# Mutations at a nanobody's interface with an ABM domain-containing protein

The target was an ABM domain-containing protein from the leotiomyceta fungi. Its binding site was a largely nonpolar surface formed by helices and neighbouring strands. All structures and outcomes here came from computer prediction, and none was confirmed by experiment.

Target sequence: MSVEPYIILAIISPKLEKFDEVFGLLDGLIKGVKDKEPDCELFQAHREVNLQSGPEEIFMIERFKDIEAVVFHQKNPAFLAFGEAVTKGNLLTKPLFIKVIQPVKGFARA

Starting nanobody (VHH, 122 residues): QVQLQESGGGLVQAGGSLRLSCAASGRTSSIASMGWFRQAPGKEREFVAAVLLAYNLTYNADSVKGRFTISRDNAKNTVSLQMNSLKPEDTAVYYCAALSFDAGTGSFPEYWGQGTQVTVSS

The two are predicted to dock like this:
Amino acid sequence: MSVEPYIILAIISPKLEKFDEVFGLLDGLIKGVKDKEPDCELFQAHREVNLQSGPEEIFMIERFKDIEAVVFHQKNPAFLAFGEAVTKGNLLTKPLFIKVIQPVKGFARA
Amino acid sequence: QVQLQESGGGLVQAGGSLRLSCAASGRTSSIASMGWFRQAPGKEREFVAAVLLAYNLTYNADSVKGRFTISRDNAKNTVSLQMNSLKPEDTAVYYCAALSFDAGTGSFPEYWGQGTQVTVSS
């Protein structure tokens, strides 16, 4: 298999009154990925610093070494638990927005 | 339980095309991925292509990149493998496979179809 990184951009859109609950659930998810997924190279939640309108959203930027790392991520109990909690708890204003992307131009500094 | 039914195999000349389909039935809401493997006579079963359903993300083995395309059908729980520019070394039994989450055991059992023969003659 070719070794090509996969980047996942995800937008989590909590209900206004559920933001702290969703943000707290991310702690369990991030720990589970850090502990179990050595081929996940980056897994960060970001808050907007230029919020212009609407409820605040959370932006996930995740980098996986290759497709096998993404496959492994889908089986992580922490990943499954987070998805279940936000869905069954009705915590979001809309479904997760997810894009899977790969670098094609540009650079990254060391 | 998940049941998988392949269709579309057959005999084709080198350079030709075939389209395989696989329909899943049963407990399909738990399926995490679907894909294709193949086994040529005297060889081990090898990965061909798969789709990760949560991401709608497809990927192929290097040996078939640019020639084979896996896709989800508009109908739920069906994946297809478009095979173009076929070569004699693509001759094999092609198996549909699914990886499904079992909440009772916390595991991801594999389900397999019966296989469909693809024969590429020169």

Residues were numbered sequentially along each chain, not by an antibody convention. The starting design met the target mainly through L52, Y55, L57 and Y59 in CDR2 and F101 and F108 in CDR3. Each candidate carried one mutation of the running best, initially the starting design, and was compared with it.

## Y59H

The binder's Y59, in CDR2, rested against target I67 and was changed to histidine. The modelled interaction got weaker, and the starting design was kept. No reliable binding arrangement emerged, but the smaller, more polar ring plausibly covered the isoleucine less well.

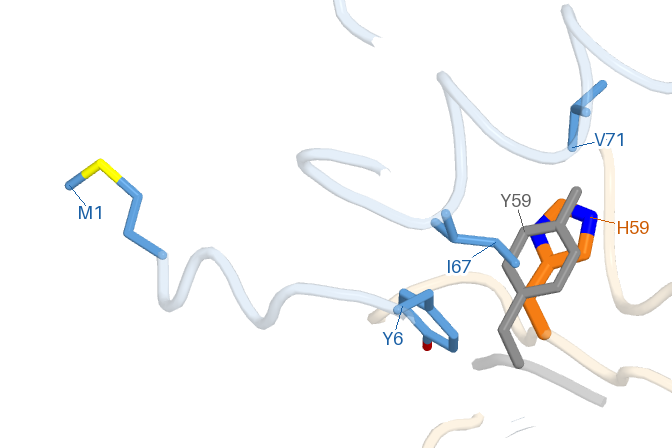
Y59H beside target M1, Y6, I67 and V71, with the old side chain gray, the new one orange and target residues blue. These views use one predicted model apiece and draw its polar contacts as dashes; the text follows the consensus of the predictions, so the two can differ.

## L57Y

Tyrosine replaced CDR2 residue L57, which lay against target Y6, I67 and V100. The candidate scored far below the running best and was dropped. Its placement on the target was uncertain. A long, rigid aromatic side chain may have fitted poorly in a space that accommodated leucine.

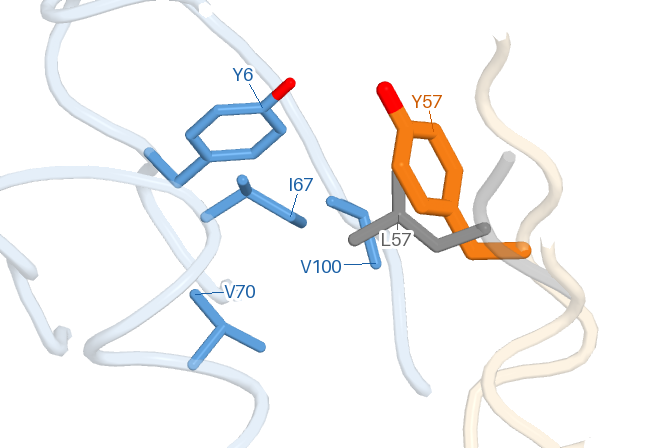
L57Y with target Y6, I67, V70 and V100.

## Y55N

Y55 of CDR2 spanned target I8, I98 and V100 on the strands and V70 and Q74 on a helix. With asparagine there, predicted affinity decreased sharply, so the tyrosine stayed. The complex could not be modelled with confidence; a short polar amide probably could not bridge these mostly hydrophobic surfaces.

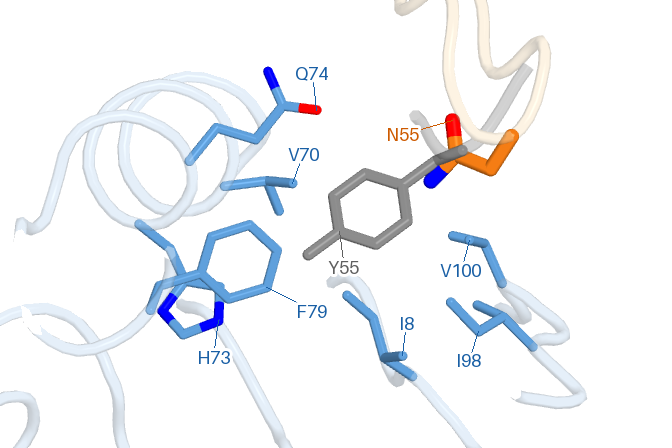
Y55N laid onto the earlier design's pose, near target I8, V70, Q74, I98 and V100.

## Y55I

The same binder tyrosine, lodged between the target's helix and strands, was next exchanged for isoleucine. This candidate was predicted to bind much more weakly and was set aside. It had no dependable pose. Since isoleucine is nonpolar, the loss suggested that hydrophobicity alone could not replace the ring's reach and shape.

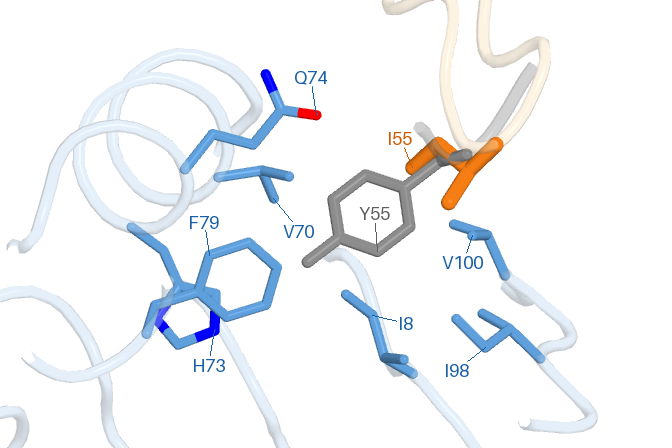
Y55I superimposed on the earlier design's pose, near target I8, V70, Q74, I98 and V100.

## Y55R

Arginine was then tried in place of Y55 and its contacts with target I8, V70, Q74, I98 and V100. The modelled interaction became far weaker, and the mutation was rejected. The geometry of the complex remained unresolved. Arginine had ample length, but presumably brought an uncompensated charge into nonpolar surroundings.

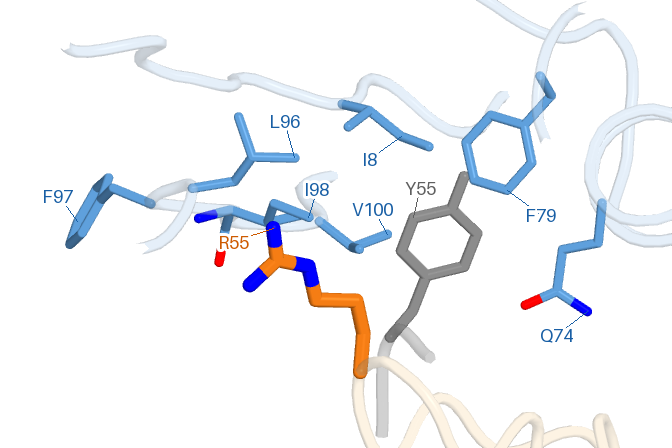
Y55R placed on the earlier design's pose, near target I8, Q74, F79, I98 and V100.

## A54S

The binder's A54, also in CDR2, only grazed target Q74 and was mutated to serine. Predicted affinity was essentially unchanged, and alanine was retained. Serine made the same marginal contact, so its hydroxyl apparently neither found a useful partner nor got in the way.

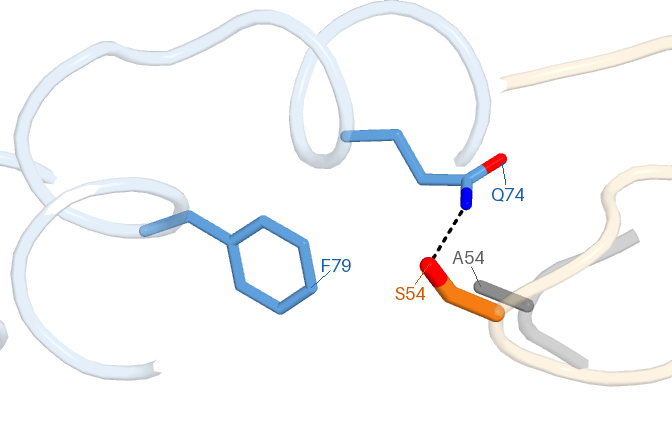
A54S with target Q74 and F79.

## L52S

CDR2 residue L52 sat against the target helix at V70, V71 and Q74. Its replacement by serine scored far below the running best and went no further. The candidate could not be positioned reliably, but the small polar side chain would likely have left the valines poorly covered.

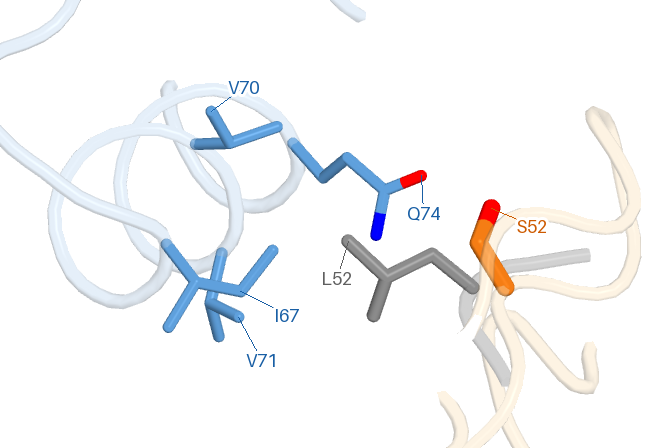
L52S laid onto the earlier design's pose, with target I67, V70, V71 and Q74.

## L52Y

Tyrosine was substituted for the same leucine, opposite target V70, V71 and Q74. Again predicted affinity fell steeply, and the starting design stood. No trustworthy pose was obtained. With both smaller and larger residues disfavored, the position seemed to call for a nonpolar side chain of about leucine's size.

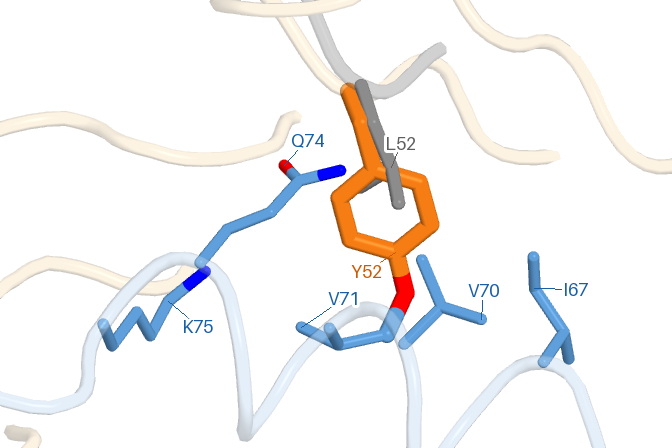
L52Y with target I67, V70, V71, Q74 and K75.

## Y55V

Valine took the place of the binder's Y55, whose side chain extended from target V70 and Q74 to the strands. The candidate was predicted to bind far more weakly and was discarded. Its binding mode was unclear. Like isoleucine, valine was probably too short to fill the ring's space.

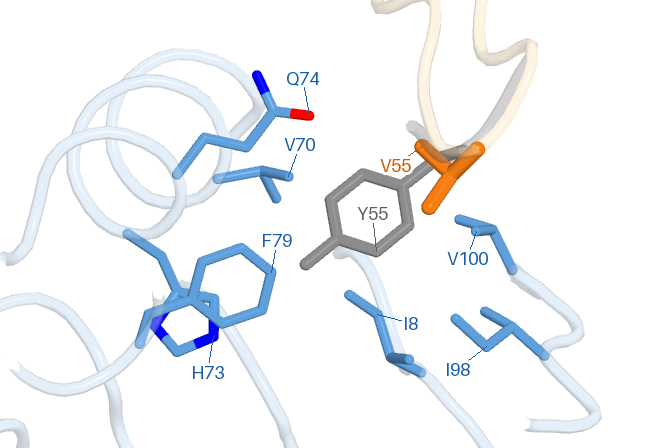
Y55V overlaid on the earlier design's pose, near target I8, V70, Q74, I98 and V100.

## Y55S

Y55, still set among target I8, V70, Q74, I98 and V100, was changed to serine. The modelled interaction got much weaker, leaving the running best unchanged. Here too the pose was uncertain. Serine kept a hydroxyl but lacked the aromatic ring, the feature missing from every substitution at this position and the likely source of tyrosine's advantage.

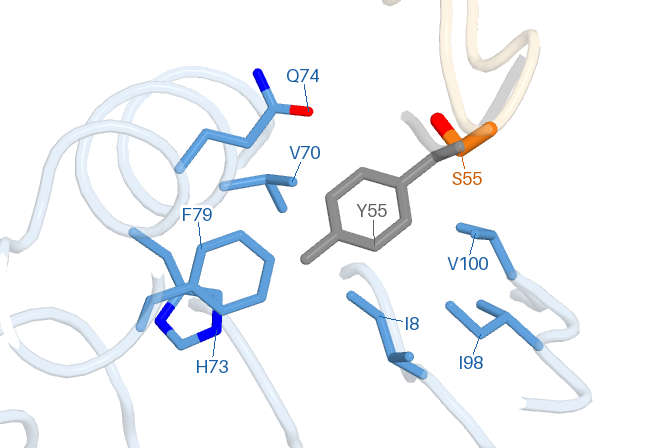
Y55S set onto the earlier design's pose, near target I8, V70, Q74, I98 and V100.

## A32L

In CDR1, the binder's A32 made only a glancing contact with target Q74 and was replaced by leucine. Predicted affinity increased greatly, and this candidate became the running best. L32 brushed target K75 and L80 as well as Q74. It may have filled space beside the patch covered by CDR3, or steadied the loops, although such light contacts did not explain the size of the gain.

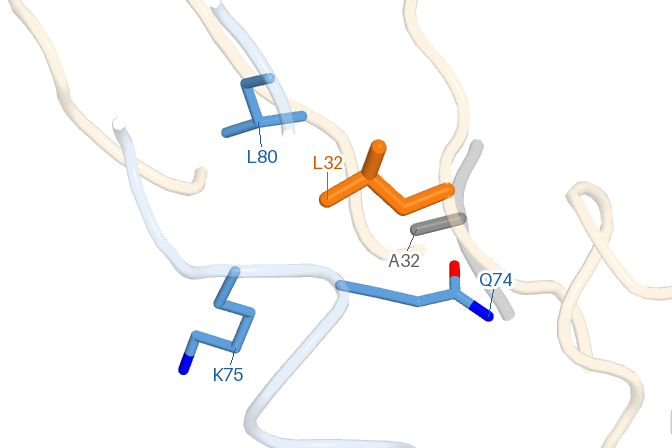
A32L with target Q74, K75 and L80.

## L99D

In the design carrying A32L, CDR3 residue L99 lay against target K75 and was mutated to aspartate. The candidate scored below the running best and was not kept. D99 formed a salt bridge with K75, but the binder's F108 lost its packing against target L80. The ion pair apparently did not repay the lost nonpolar contact and the cost of stripping water from the charges.

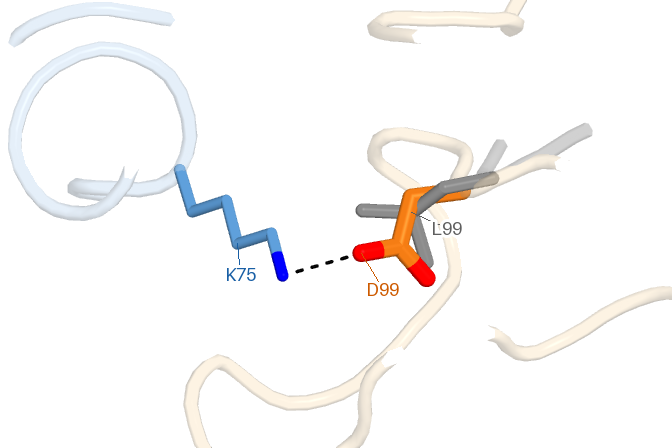
L99D with target K75.

## L57V

The binder's L57, in contact with target Y6, I67 and V100, was shortened to valine. The modelled interaction weakened greatly, so leucine remained. V57 still met V100 but no longer packed against Y6 or I67. Together with L57Y, this pointed to a close fit, with valine too short and tyrosine too bulky.

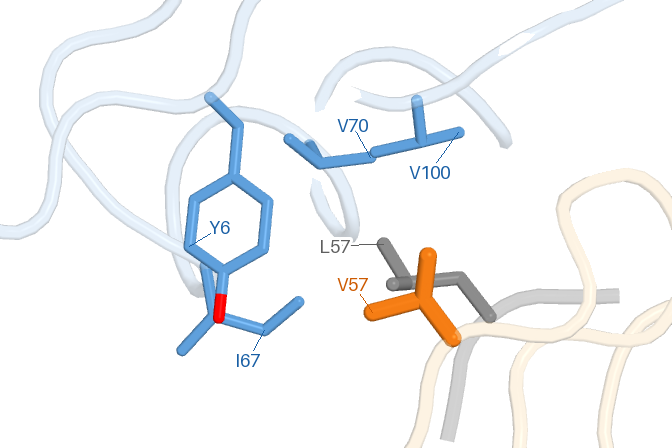
L57V with target Y6, I67, V70 and V100.

## L53D

Aspartate replaced L53, a CDR2 residue that lightly touched target Q74. The candidate was predicted to bind more weakly and was not carried forward. D53 kept that faint contact, while the neighbouring A54 gained packing against target F79. These contacts did not account for the decline; the leucine may have helped support the loop's shape.

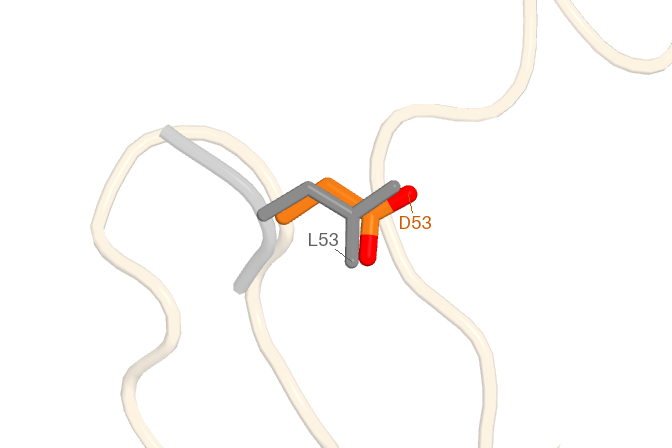
Close-up of L53D, with no target residue near enough to be drawn.

## A54F

In the running best, the binder's A54 skimmed target Q74, F79 and I98. Changing it to phenylalanine strengthened the modelled interaction, and the candidate became the new running best. F54 packed against F79 and I98. Its ring probably reached a hydrophobic surface that alanine and serine were too small to cover, extending the contact area beside the binder's Y55.

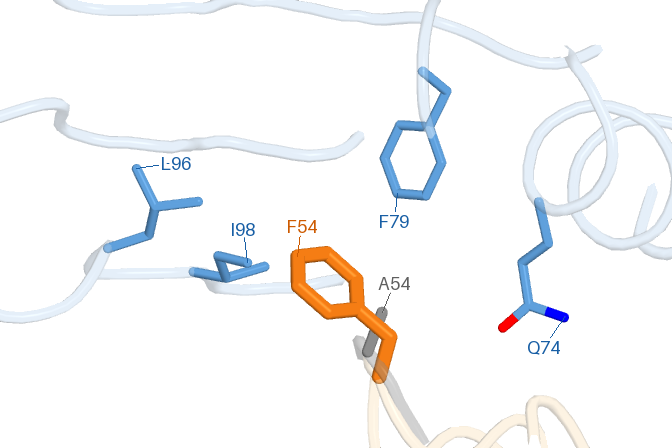
A54F with target Q74, F79, L96 and I98.

## T105M

T105 in CDR3, which had no consistent contact with the target, was changed to methionine in the design carrying A32L/A54F. The candidate scored far below the running best and was rejected. M105 lay against target F72, K75, N76 and P77. The binder's L32 also settled against Q74 and K75, and its S100 made a backbone hydrogen bond to K75. However, the binder's F108 lost its packing against both K75 and L80. The methionine may have drawn CDR3 into a different arrangement, whose new contacts were worth less than those surrendered.

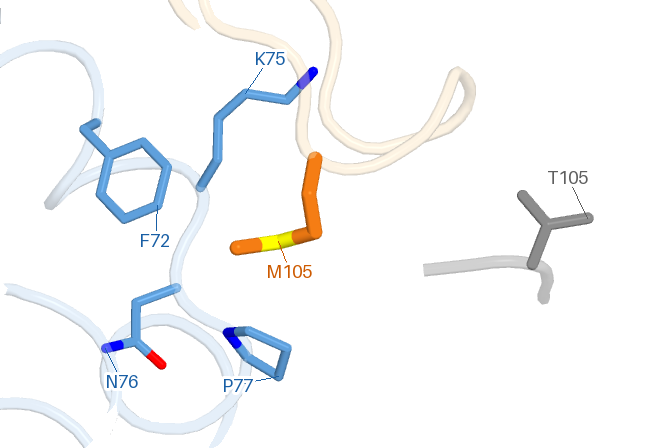
T105M with the old binder laid onto the new pose, beside target F72, K75, N76 and P77.

## The final design and the target's preferences

The best design overall carried A32L/A54F. It was predicted to bind far more tightly than the starting nanobody, and its interface was modelled with confidence.

Final sequence: QVQLQESGGGLVQAGGSLRLSCAASGRTSSILSMGWFRQAPGKEREFVAAVLLFYNLTYNADSVKGRFTISRDNAKNTVSLQMNSLKPEDTAVYYCAALSFDAGTGSFPEYWGQGTQVTVSS

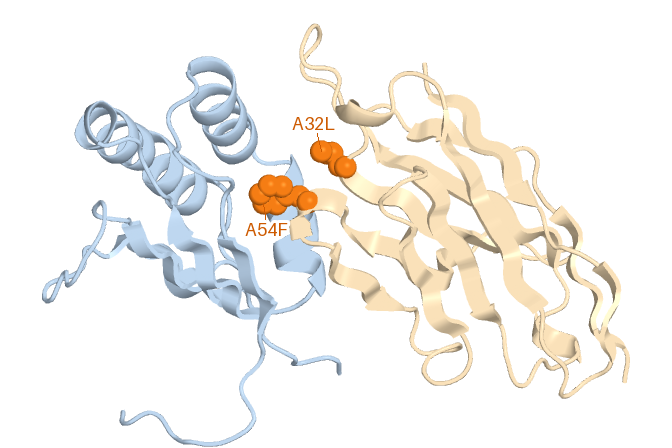
The final complex, with the target pale blue, the binder pale orange and the side chains of A32L/A54F as orange spheres.

The predictions favored a closely fitted hydrophobic interface centred on CDR2. Binder position 55 preferred tyrosine across target I8, V70, Q74, I98 and V100, though no other aromatic residue was tried. Leucine suited both position 52, against target V70, V71 and Q74, and position 57, against Y6, I67 and V100. Tyrosine was favored over histidine at position 59, which finally met target I67 and V71. Larger nonpolar side chains helped at two lightly engaged positions: leucine at 32, near target Q74, K75 and L80, and phenylalanine at 54, against F79 and I98. In CDR3, F101 covered target L80, and F108 covered K75 and L80.

The predictions argued against shrinking or enlarging the leucines at binder positions 52 and 57, removing the ring at 55, or placing aspartate at 53 or 99. They also disfavored new CDR3 contacts, even a salt bridge, when these came at the expense of F108's packing against the target.